# Minibinder design against a bacterial winged helix DNA-binding domain-containing protein

Target sequence: MARELEQTARELQRLDQLLQHRARLGICVLLAGVDRMSFSRLKELLRLTDGNLGAQLRKLEDAGYLSVHKAFIERRPVSWYALTEQGTHALGVHLAGMEMLVKSVERGARGGDG

Starting minibinder: DFNYDRFVRRFRRYLRRNGAPSLARIFDRLKRLYRRRYGDSDDDDDDDEDGLFIALLQAFVDALYDAARA

Predicted structure:
């Protein structure tokens, strides 16, 4: 069991390099709780600059984790972002790995000094 | 527009469906801590709710990011 967890953690860290970036993780977390979100709302909630947010969204889109739909609201362009099935799955795998790491740390902190 | 309560319910459900119930409990604890820290401003809850949510999101994402590096 412990060796399988260590191997799984190594594989997740290798596969999840896109999600091992604070801003990209935050983008995917937000999108996992909604159907879609606009560029401006992502910027507000993540407190990112236009350039940084745009770059991270592009990296996630290029990897197939996000889709984008460009529309107009009151004659202003709006970009709407949503997780794809691939992005939803990739985030789920990443968070399952984090769950196992968190459980391991909690067990070590409480009982594992013994 | 953006509904914080709906987000919290949906993301918590997402965590549980993906085998991350401990993360869901951590998220709930962070929510309670940030609500207590910002106080209860009854008439100003909408503005406080944006700031509270941003702080909660950042704390949760930071905790996950730091755990991945441990």
């Amino acid at each position: 069991m412990a060796r399988e967890l260590e191997q799984t953690a190594r594989e997740l860290q290798r596969l999840d390099q896109l999600l091992q970036h604070r801003a990209r993780l935050g983008i995917c977390v937000l999108l996992a709780g909604v159907d879609r979100m606009s560029f401006s709302r992502l910027k507000e909630l993540l407190r990112l600059t236009d350039g940084n947010l745009g770059a991270q969204l592009r990296k996630l889109e290029d990897a197939g984790y996000l889709s984008v739909h460009k529309a107009f609201i009151e004659r202003r362009p709006v970009s709407w972002y949503a997780l794809t099935e691939q992005g939803t799955h990739a985030l789920g795998v990443h968070l399952a790995g984090m769950e196992m790491l968190v459980k391991s740390v909690e067990r070590g902190a409480r009982g594992g000094d013994g | 527009d953006f509904n914080y309560d709906r987000f919290v319910r949906r993301f918590r459900r997402y965590l549980r469906r993906n085998g991350a119930p401990s993360l869901a409990r951590i998220f709930d604890r962070l929510k309670r801590l940030y609500r207590r820290r910002y106080g209860d401003s009854d008439d100003d809850d909408d503005d406080d709710e944006d700031g509270l949510f941003i702080a909660l999101l950042q704390a949760f994402v930071d905790a996950l990011y730091d755990a991945a590096r441990a």

All structures and binding outcomes described here are computational predictions, and none has been measured.

## Trial 1: V61A and L64A

The binder is changed by V61A and L64A, both in its third helix, and the predicted result is weaker binding. Val61 rests against the target's Arg22, Leu25 and Gly26, whereas Ala61 only grazes Leu25. Leu64 bridges the target's Leu25 and Met98, but Ala64 reaches only Met98. The shorter side chains probably leave this hydrophobic surface poorly covered. The starting design remains the parent sequence.

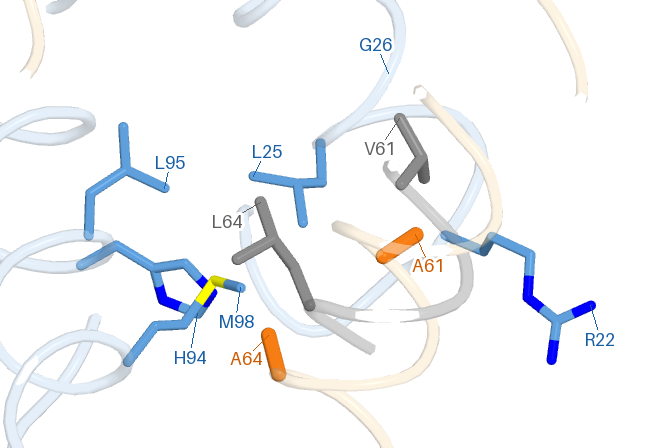
V61A and L64A near target Arg22, Leu25, Gly26 and Met98, with old side chains in gray, new ones in orange and target residues in blue. Dashes in these pictures mark polar contacts in a single prediction; the text goes by what most predictions agree on, which may be fewer bonds.

## Trial 2: D50V and V61L

Modeling suggests that the binder gains affinity with D50V and V61L. In the third helix, Asp50 gives up a salt bridge to the target's Arg41, and Val50 leans on the target's Glu44. Leu61 keeps the same partners as valine, and its extra carbon may fill the space beside target Gly26 more fully. Binder Gln58 also gains hydrogen bonds to target Arg22, while binder Ala68 loses its packing against target Met98. The swaps' separate effects are unknown, and both enter the parent sequence.

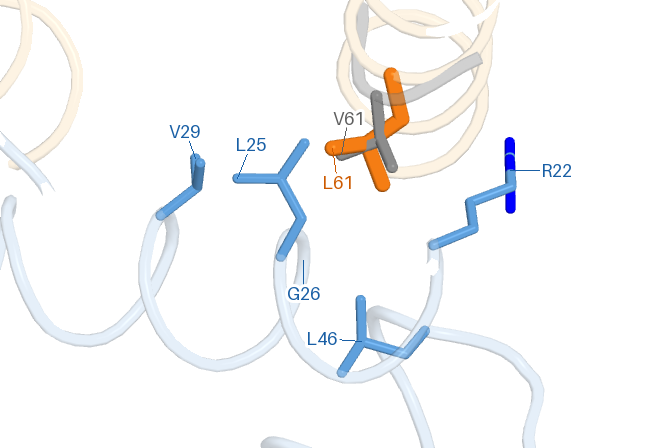
V61L beside target Arg22, Leu25, Gly26 and Val29.

## Trial 3: L23I and I54L

Per the model, L23I with I54L probably lowers affinity. In the binder's second helix, Ile23 keeps the leucine's contacts with target Glu99 and Val102 but trades Leu95 for Met98. In the third, Leu54 holds on to target Leu45 and loses Arg47, and nearby Val50 leaves target Glu44. Both swaps preserve size and hydrophobicity, so the position of the side-chain branch may matter. Neither is kept.

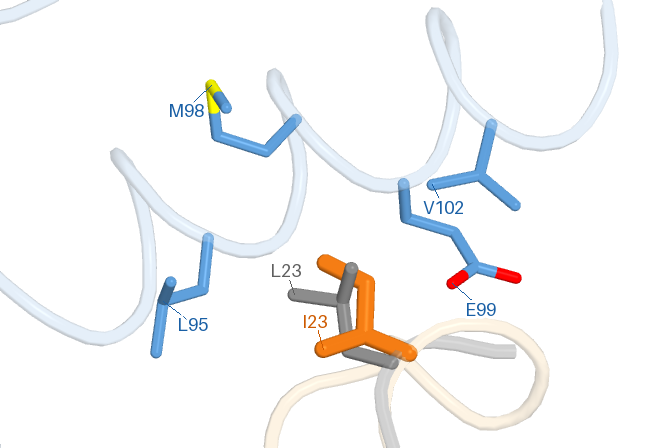
L23I among target Leu95, Met98, Glu99 and Val102.

## Trial 4: Y14K and R29M

The Y14K and R29M variant's predicted grip is far looser than the parent's, and the model cannot place it reliably on the target. Tyr14, in the binder's first helix, lies against target Ala32, Leu91 and Leu95 and hydrogen-bonds to the backbone of Thr88 and Gly92. Binder Arg29, in the second helix, has no lasting target contact. Replacing a ring with a charge on this nonpolar patch is the likelier cause, though an effect of R29M on the fold is possible. Both are discarded.

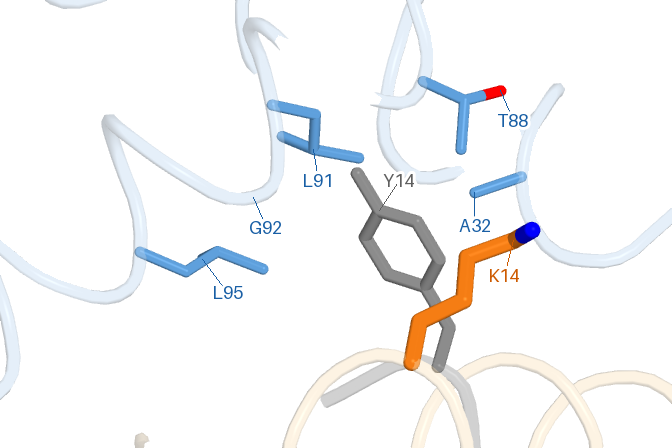
Y14K with target Ala32, Thr88, Leu91, Gly92 and Leu95.

## Trial 5: F7Y, Y14F, P21H and A70Q

Against the parent sequence, the combination of F7Y, Y14F, P21H and A70Q likely wins on binding. In the first helix, Tyr7 stays against target Leu30 and Gly33 and now hydrogen-bonds to the backbone of Val29. Phe14 loses the hydroxyl's bonds but packs across the same target patch.

At the start of the second helix, His21 makes a backbone hydrogen bond to target Glu99, where proline only packed; unlike proline, histidine has a backbone NH to donate. The terminal Gln70 loses alanine's faint contact with target Val105. No single swap can take the credit, and all four are carried forward.

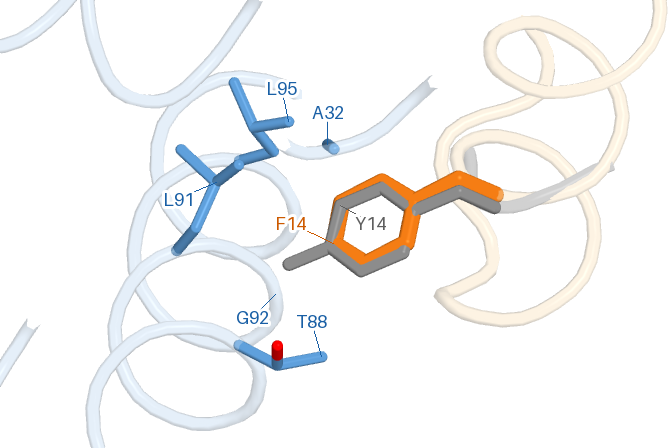
Y14F against target Ala32, Thr88, Leu91, Gly92 and Leu95.

## Trial 6: D28E and Q58E

The D28E and Q58E variant is predicted to bind about as well as the parent. Binder position 28, in the second helix, makes no stable target contact with either acid. In the third helix, Glu58 keeps the backbone hydrogen bond to target Arg22 but loses glutamine's additional bond, and no salt bridge replaces it. Binder Leu15 picks up target Leu95. An added negative charge near an arginine brings no evident benefit here, and the parent stands.

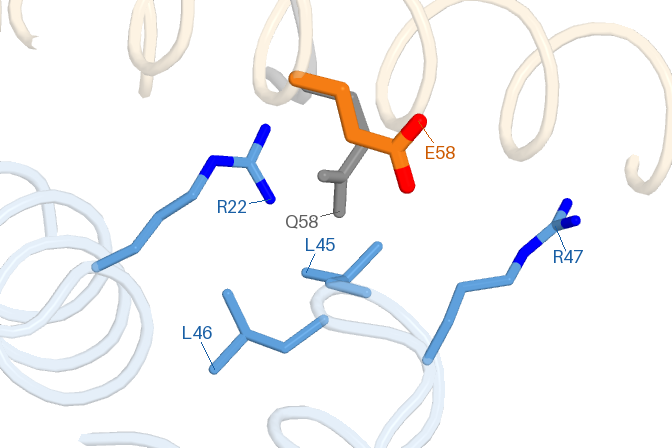
Q58E near target Arg22, Leu45, Leu46 and Arg47.

## Trial 7: Y7E and Y65R

With Y7E and Y65R, predicted binding is severely impaired, and no dependable bound arrangement emerges. Binder Tyr7 had covered target Leu30 and Gly33, a poor setting for a carboxylate. Tyr65, in the third helix, had packed against target Gln20 and Arg22 and hydrogen-bonded to the backbone from Gln20 to Arg22. An arginine there would also bring like charges together. Either swap could explain the loss, and neither is adopted.

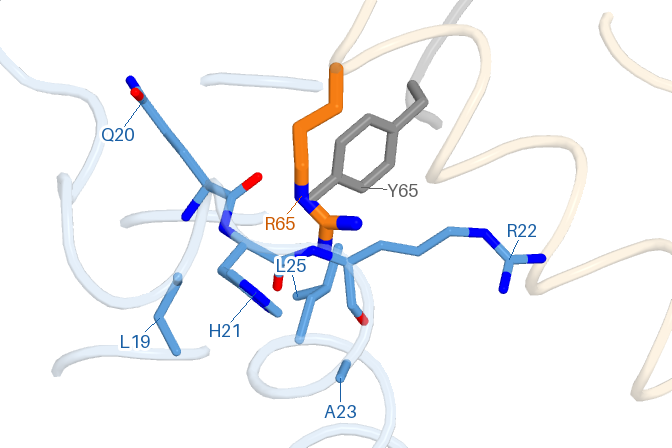
Y65R, with the variant overlaid on the earlier design's pose, near target Gln20, His21 and Arg22.

## Trial 8: R10V, L57M, Q58D and D62E

Modeling suggests a loss of affinity with R10V, L57M, Q58D and D62E. Arg10, in the first helix, lies along target Gly33 and Val34 and forms a salt bridge with Asp35; Val10 retains only Gly33. In the third helix, Met57 gives up leucine's contact with target Leu30 and merely brushes Val29. Asp58 and Glu62 both form salt bridges with target Arg22, but these apparently cannot offset the losses elsewhere. The parent is unchanged.

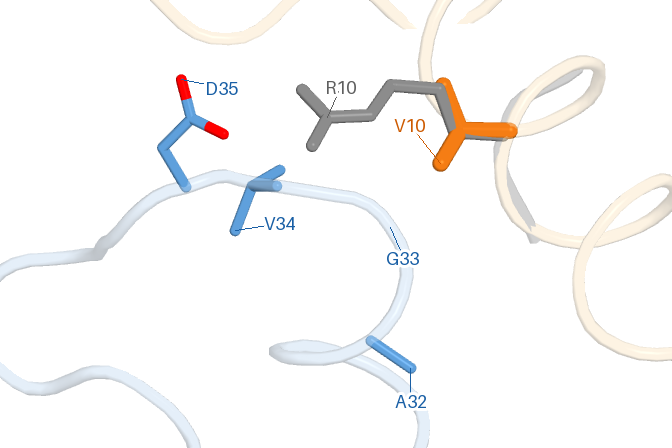
R10V beside target Gly33, Val34 and Asp35.

## Trial 9: L57F and D62N

Per the model, L57F with D62N probably weakens binding. Binder Phe57 extends beyond target Leu30 to Gly26, Val29 and Leu46, while Asn62 reduces the salt bridge with target Arg22 to a hydrogen bond. The lost charge pairing may outweigh the wider packing, or the ring may crowd the site. Touching more of the target is no guarantee of a better design, and both swaps are dropped.

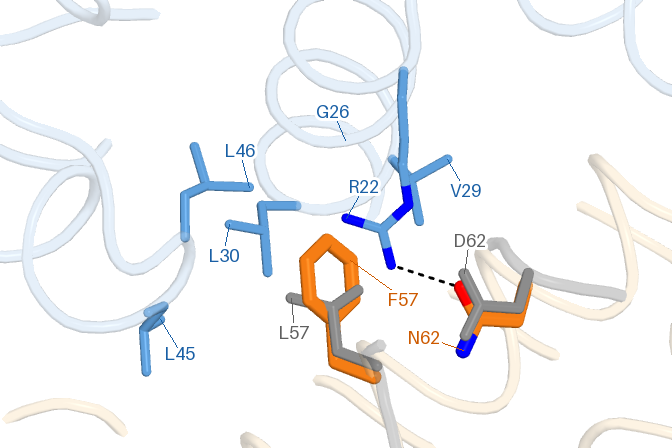
L57F and D62N with target Arg22, Gly26, Val29, Leu30 and Leu46.

## Trial 10: F11L and A20M

The F11L and A20M variant is expected to hold the target more loosely. Phe11, in the first helix, spans target Val29, Ala32 and Leu95, but Leu11 reaches only Val29. Met20, in the following loop, adds target Gly92, Leu95 and Ala96 to alanine's contact with Glu99, and binder Asp1 gains a salt bridge to target Arg41.

Meanwhile, binder Phe14 loses target Gly92 and Leu95, and binder Asn18 loses Gly92. The smaller residue at 11, the bulkier one at 20, or both may unseat the first helix. Neither is retained.

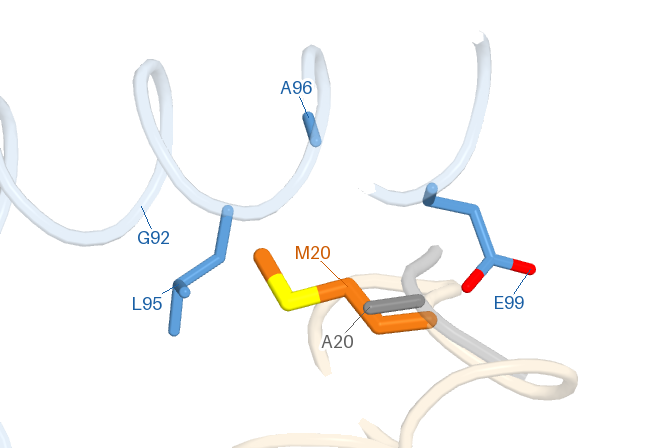
A20M near target Gly92, Leu95, Ala96 and Glu99.

## Trial 11: F14V and S22N

F14V with S22N likely loses to the parent on binding. Binder Val14 makes only glancing contact with target Ala32 and Leu95, leaving most of the ring's patch uncovered. Asn22, in the second helix, preserves serine's hydrogen bonds to target Glu99 and also packs against it, and binder Leu15 gains target Leu95. The missing ring is therefore the more plausible cause. The parent stays.

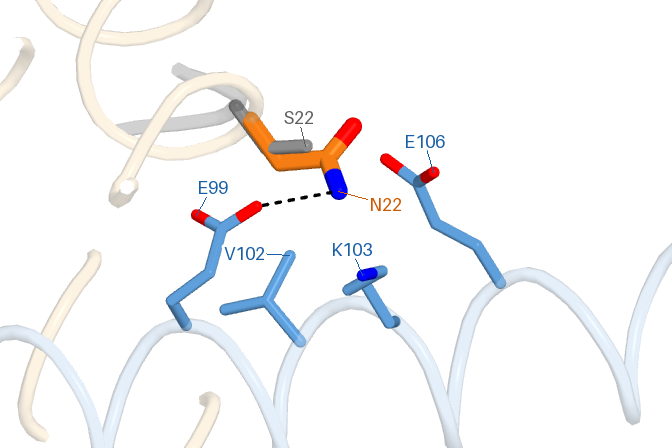
S22N near target Glu99, Val102, Lys103 and Glu106.

## Trial 12: F14M, L23V, L57I and A68H

The variant carrying F14M, L23V, L57I and A68H is judged far worse in predicted binding. Binder Met14 keeps only target Leu91. Val23 loses target Leu95, Val102 and the backbone hydrogen bond to Glu99, though it still touches that glutamate. In the third helix, Ile57 retains target Leu30 and His68 settles against target Leu101.

Elsewhere, binder Leu15 and Phe60 gain contacts while Phe2 and Ala20 lose some. Thinner packing at positions 14 and 23, both around target Leu95, probably explains much of the decline. All four swaps are discarded.

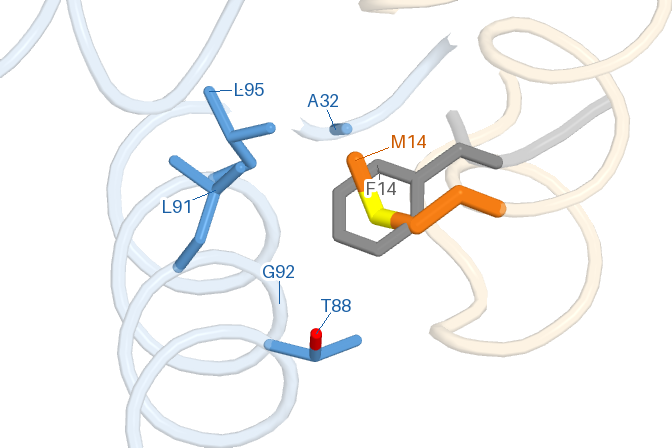
F14M with target Ala32, Thr88, Leu91, Gly92 and Leu95.

## Trial 13: Y7F and F14Y

The binder is changed by Y7F and F14Y, with no net effect on predicted binding. These swaps restore the starting rings: Phe7 packs against target Val29 instead of hydrogen-bonding to it, and Tyr14 regains its bonds to the backbone of target Thr88 and Gly92. Either arrangement seems to serve, which suggests that the gain in trial 5 came from P21H or A70Q. The new bond to target Glu99 makes P21H the likelier source. The parent keeps Tyr7 and Phe14.

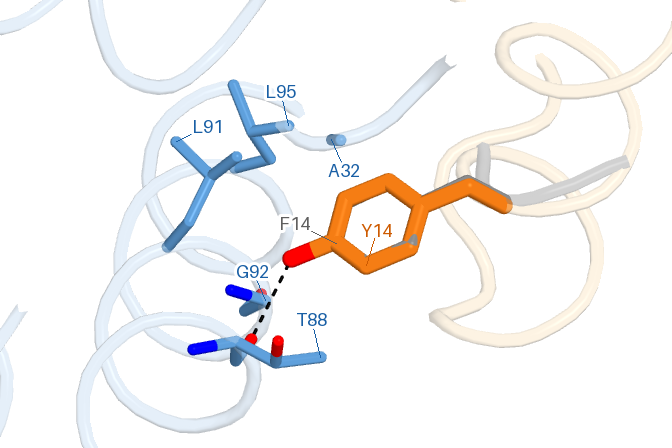
F14Y against target Ala32, Thr88, Leu91, Gly92 and Leu95.

## Trial 14: Y7E, F11Y, F14M and L61M

Modeling suggests a steep loss of affinity with Y7E, F11Y, F14M and L61M, and the complex is too uncertain for new contacts to be read. The swaps alter the binder's aromatic row at 7, 11 and 14, along with the leucine over target Leu25 and Gly26. Y7E and F14M each appeared in an earlier heavy loss, so little can be concluded about F11Y or L61M. None is kept.

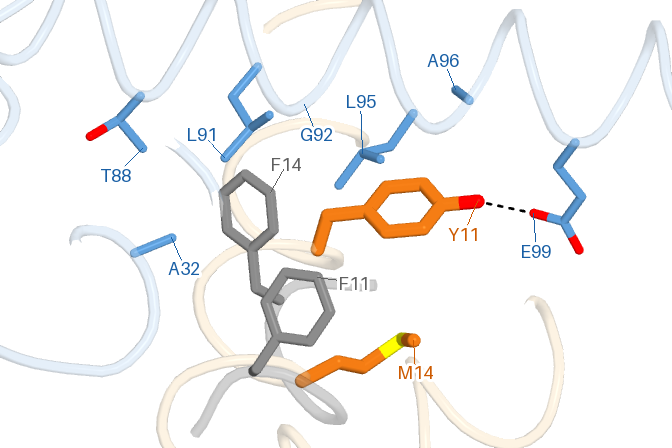
F11Y and F14M near target Ala32, Leu91, Gly92 and Leu95.

## Trial 15: R10N and L23R

Per the model, R10N with L23R probably lowers affinity sharply, leaving no trustworthy binding geometry. Binder Asn10 lacks the length and charge to reproduce arginine's salt bridge with target Asp35. Binder Arg23 brings a charge to where leucine lay against target Leu95 and Val102, a cost that nearby Glu99 may not repay. Both are set aside.

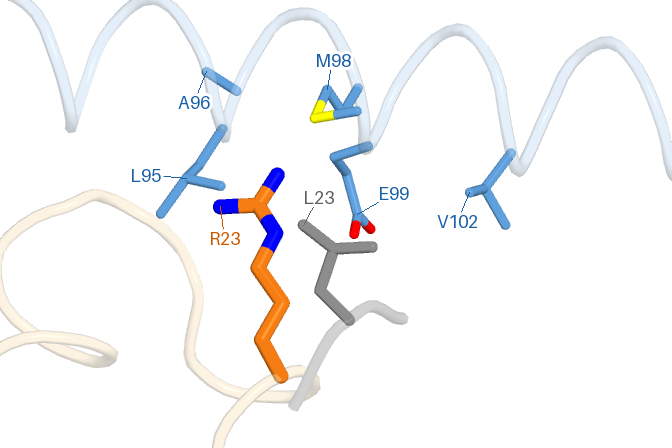
L23R, with the variant overlaid on the earlier design's pose, near target Leu95, Met98, Glu99 and Val102.

## Trial 16: A67I and R69N

The A67I and R69N variant's modeled grip is tighter than before. Near the end of the third helix, Ala67 only skims target Leu101 and Val102, whereas Ile67 packs against both and reaches Met98. Binder position 69 has no persistent target contact before or after, and binder Leu23 stops packing against target Glu99. Better filling of a hydrophobic patch is the likely explanation, although A67I is not tested alone. Both swaps join the parent sequence.

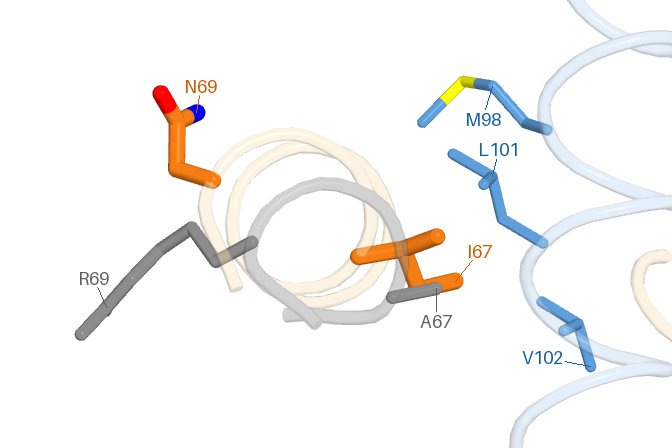
A67I and R69N with target Met98, Leu101 and Val102.

## Trial 17: L57A, D62G, L64V and I67V

Against the parent sequence, the combination of L57A, D62G, L64V and I67V likely loses on binding by a wide margin. All four shorten third-helix side chains. Ala57 loses target Leu30 and Leu45, and Gly62 cannot form the salt bridge to target Arg22. Val64 keeps target Met98 but loses Leu25 and Leu95, while Val67 shifts from Met98 and Leu101 toward Val105, retaining Val102.

Binder Gln58 also loses a hydrogen bond to target Arg22, though Tyr65 gains one to the backbone of target Gln20. The damage is probably cumulative, and glycine may destabilize the helix as well. The parent stands.

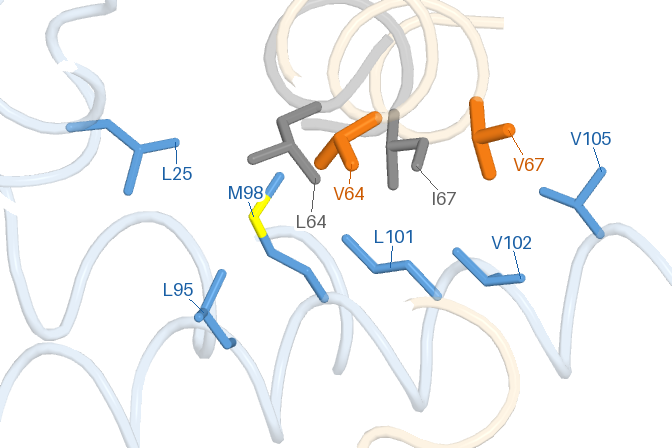
L64V and I67V among target Leu25, Leu95, Met98, Leu101, Val102 and Val105.

## Trial 18: D40V and D48T

The D40V and D48T variant is judged equivalent to the parent in predicted binding. Binder positions 40 and 48, in the second and third helices, make no consistent target contact with either side chain. Removing these charges away from the interface appears to matter little, and the swaps are not carried forward.

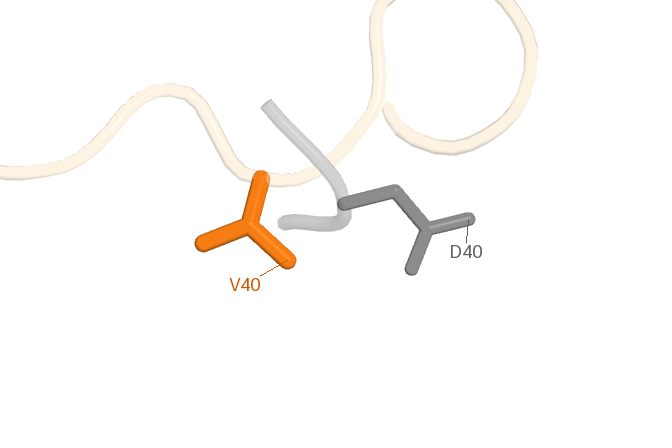
D40V, with no target residue close enough to be drawn.

## The final design

The best design comes from trial 16 and carries F7Y, Y14F, P21H, D50V, V61L, A67I, R69N and A70Q. It is predicted to bind far better than the start, with a confidently modeled interface.

Final sequence: DFNYDRYVRRFRRFLRRNGAHSLARIFDRLKRLYRRRYGDSDDDDDDDEVGLFIALLQAFLDALYDIANQ

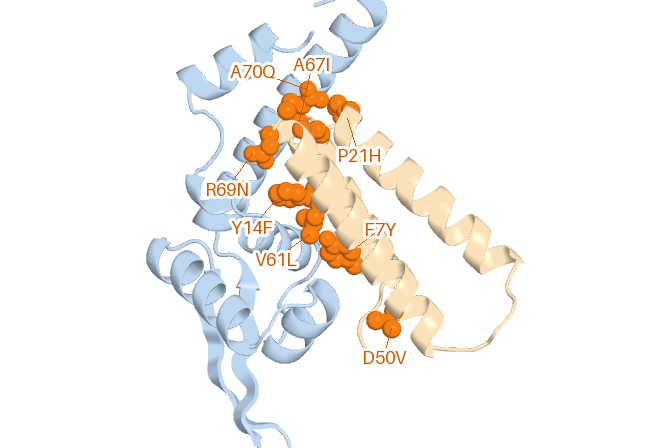
The whole final complex, with the target in pale blue, the binder in pale orange and side chains that differ from the start as orange spheres.

## What this target wants from a binder

The predictions favor broad hydrophobic coverage with a few polar anchors, though every preference here is inferred from swaps made in groups. The binder's first helix needs aromatic rings at 7, 11 and 14 over the target surface formed by Val29 to Gly33, Leu91 and Leu95. Phenylalanine and tyrosine both appear acceptable at 7 and 14, while phenylalanine is the supported choice at 11.

On the third helix, the predictions favor Ile54 and Leu57 near target Leu45, Leu61 and Leu64 over target Leu25, and Ile67 against target Met98, Leu101 and Val102. Leucine is also preferred at binder position 23, beside target Leu95. Binder Phe2 and Phe53 contact target Leu45 but are never varied.

The favored polar anchors are binder Arg10 to target Asp35, binder Gln58 and Asp62 to target Arg22, and the start of the second helix to target Glu99, including a backbone NH at position 21. Binder Tyr65, against target Arg22, is worth keeping too.

The predictions argue against charges at binder positions 7, 14 and 23, against shrinking the interface's hydrophobic side chains, and against giving up the salt bridges at 10 and 62. They offer no support for extra bulk at 20 or 57, and show little to gain from the swaps tried away from the interface at 28, 40 and 48.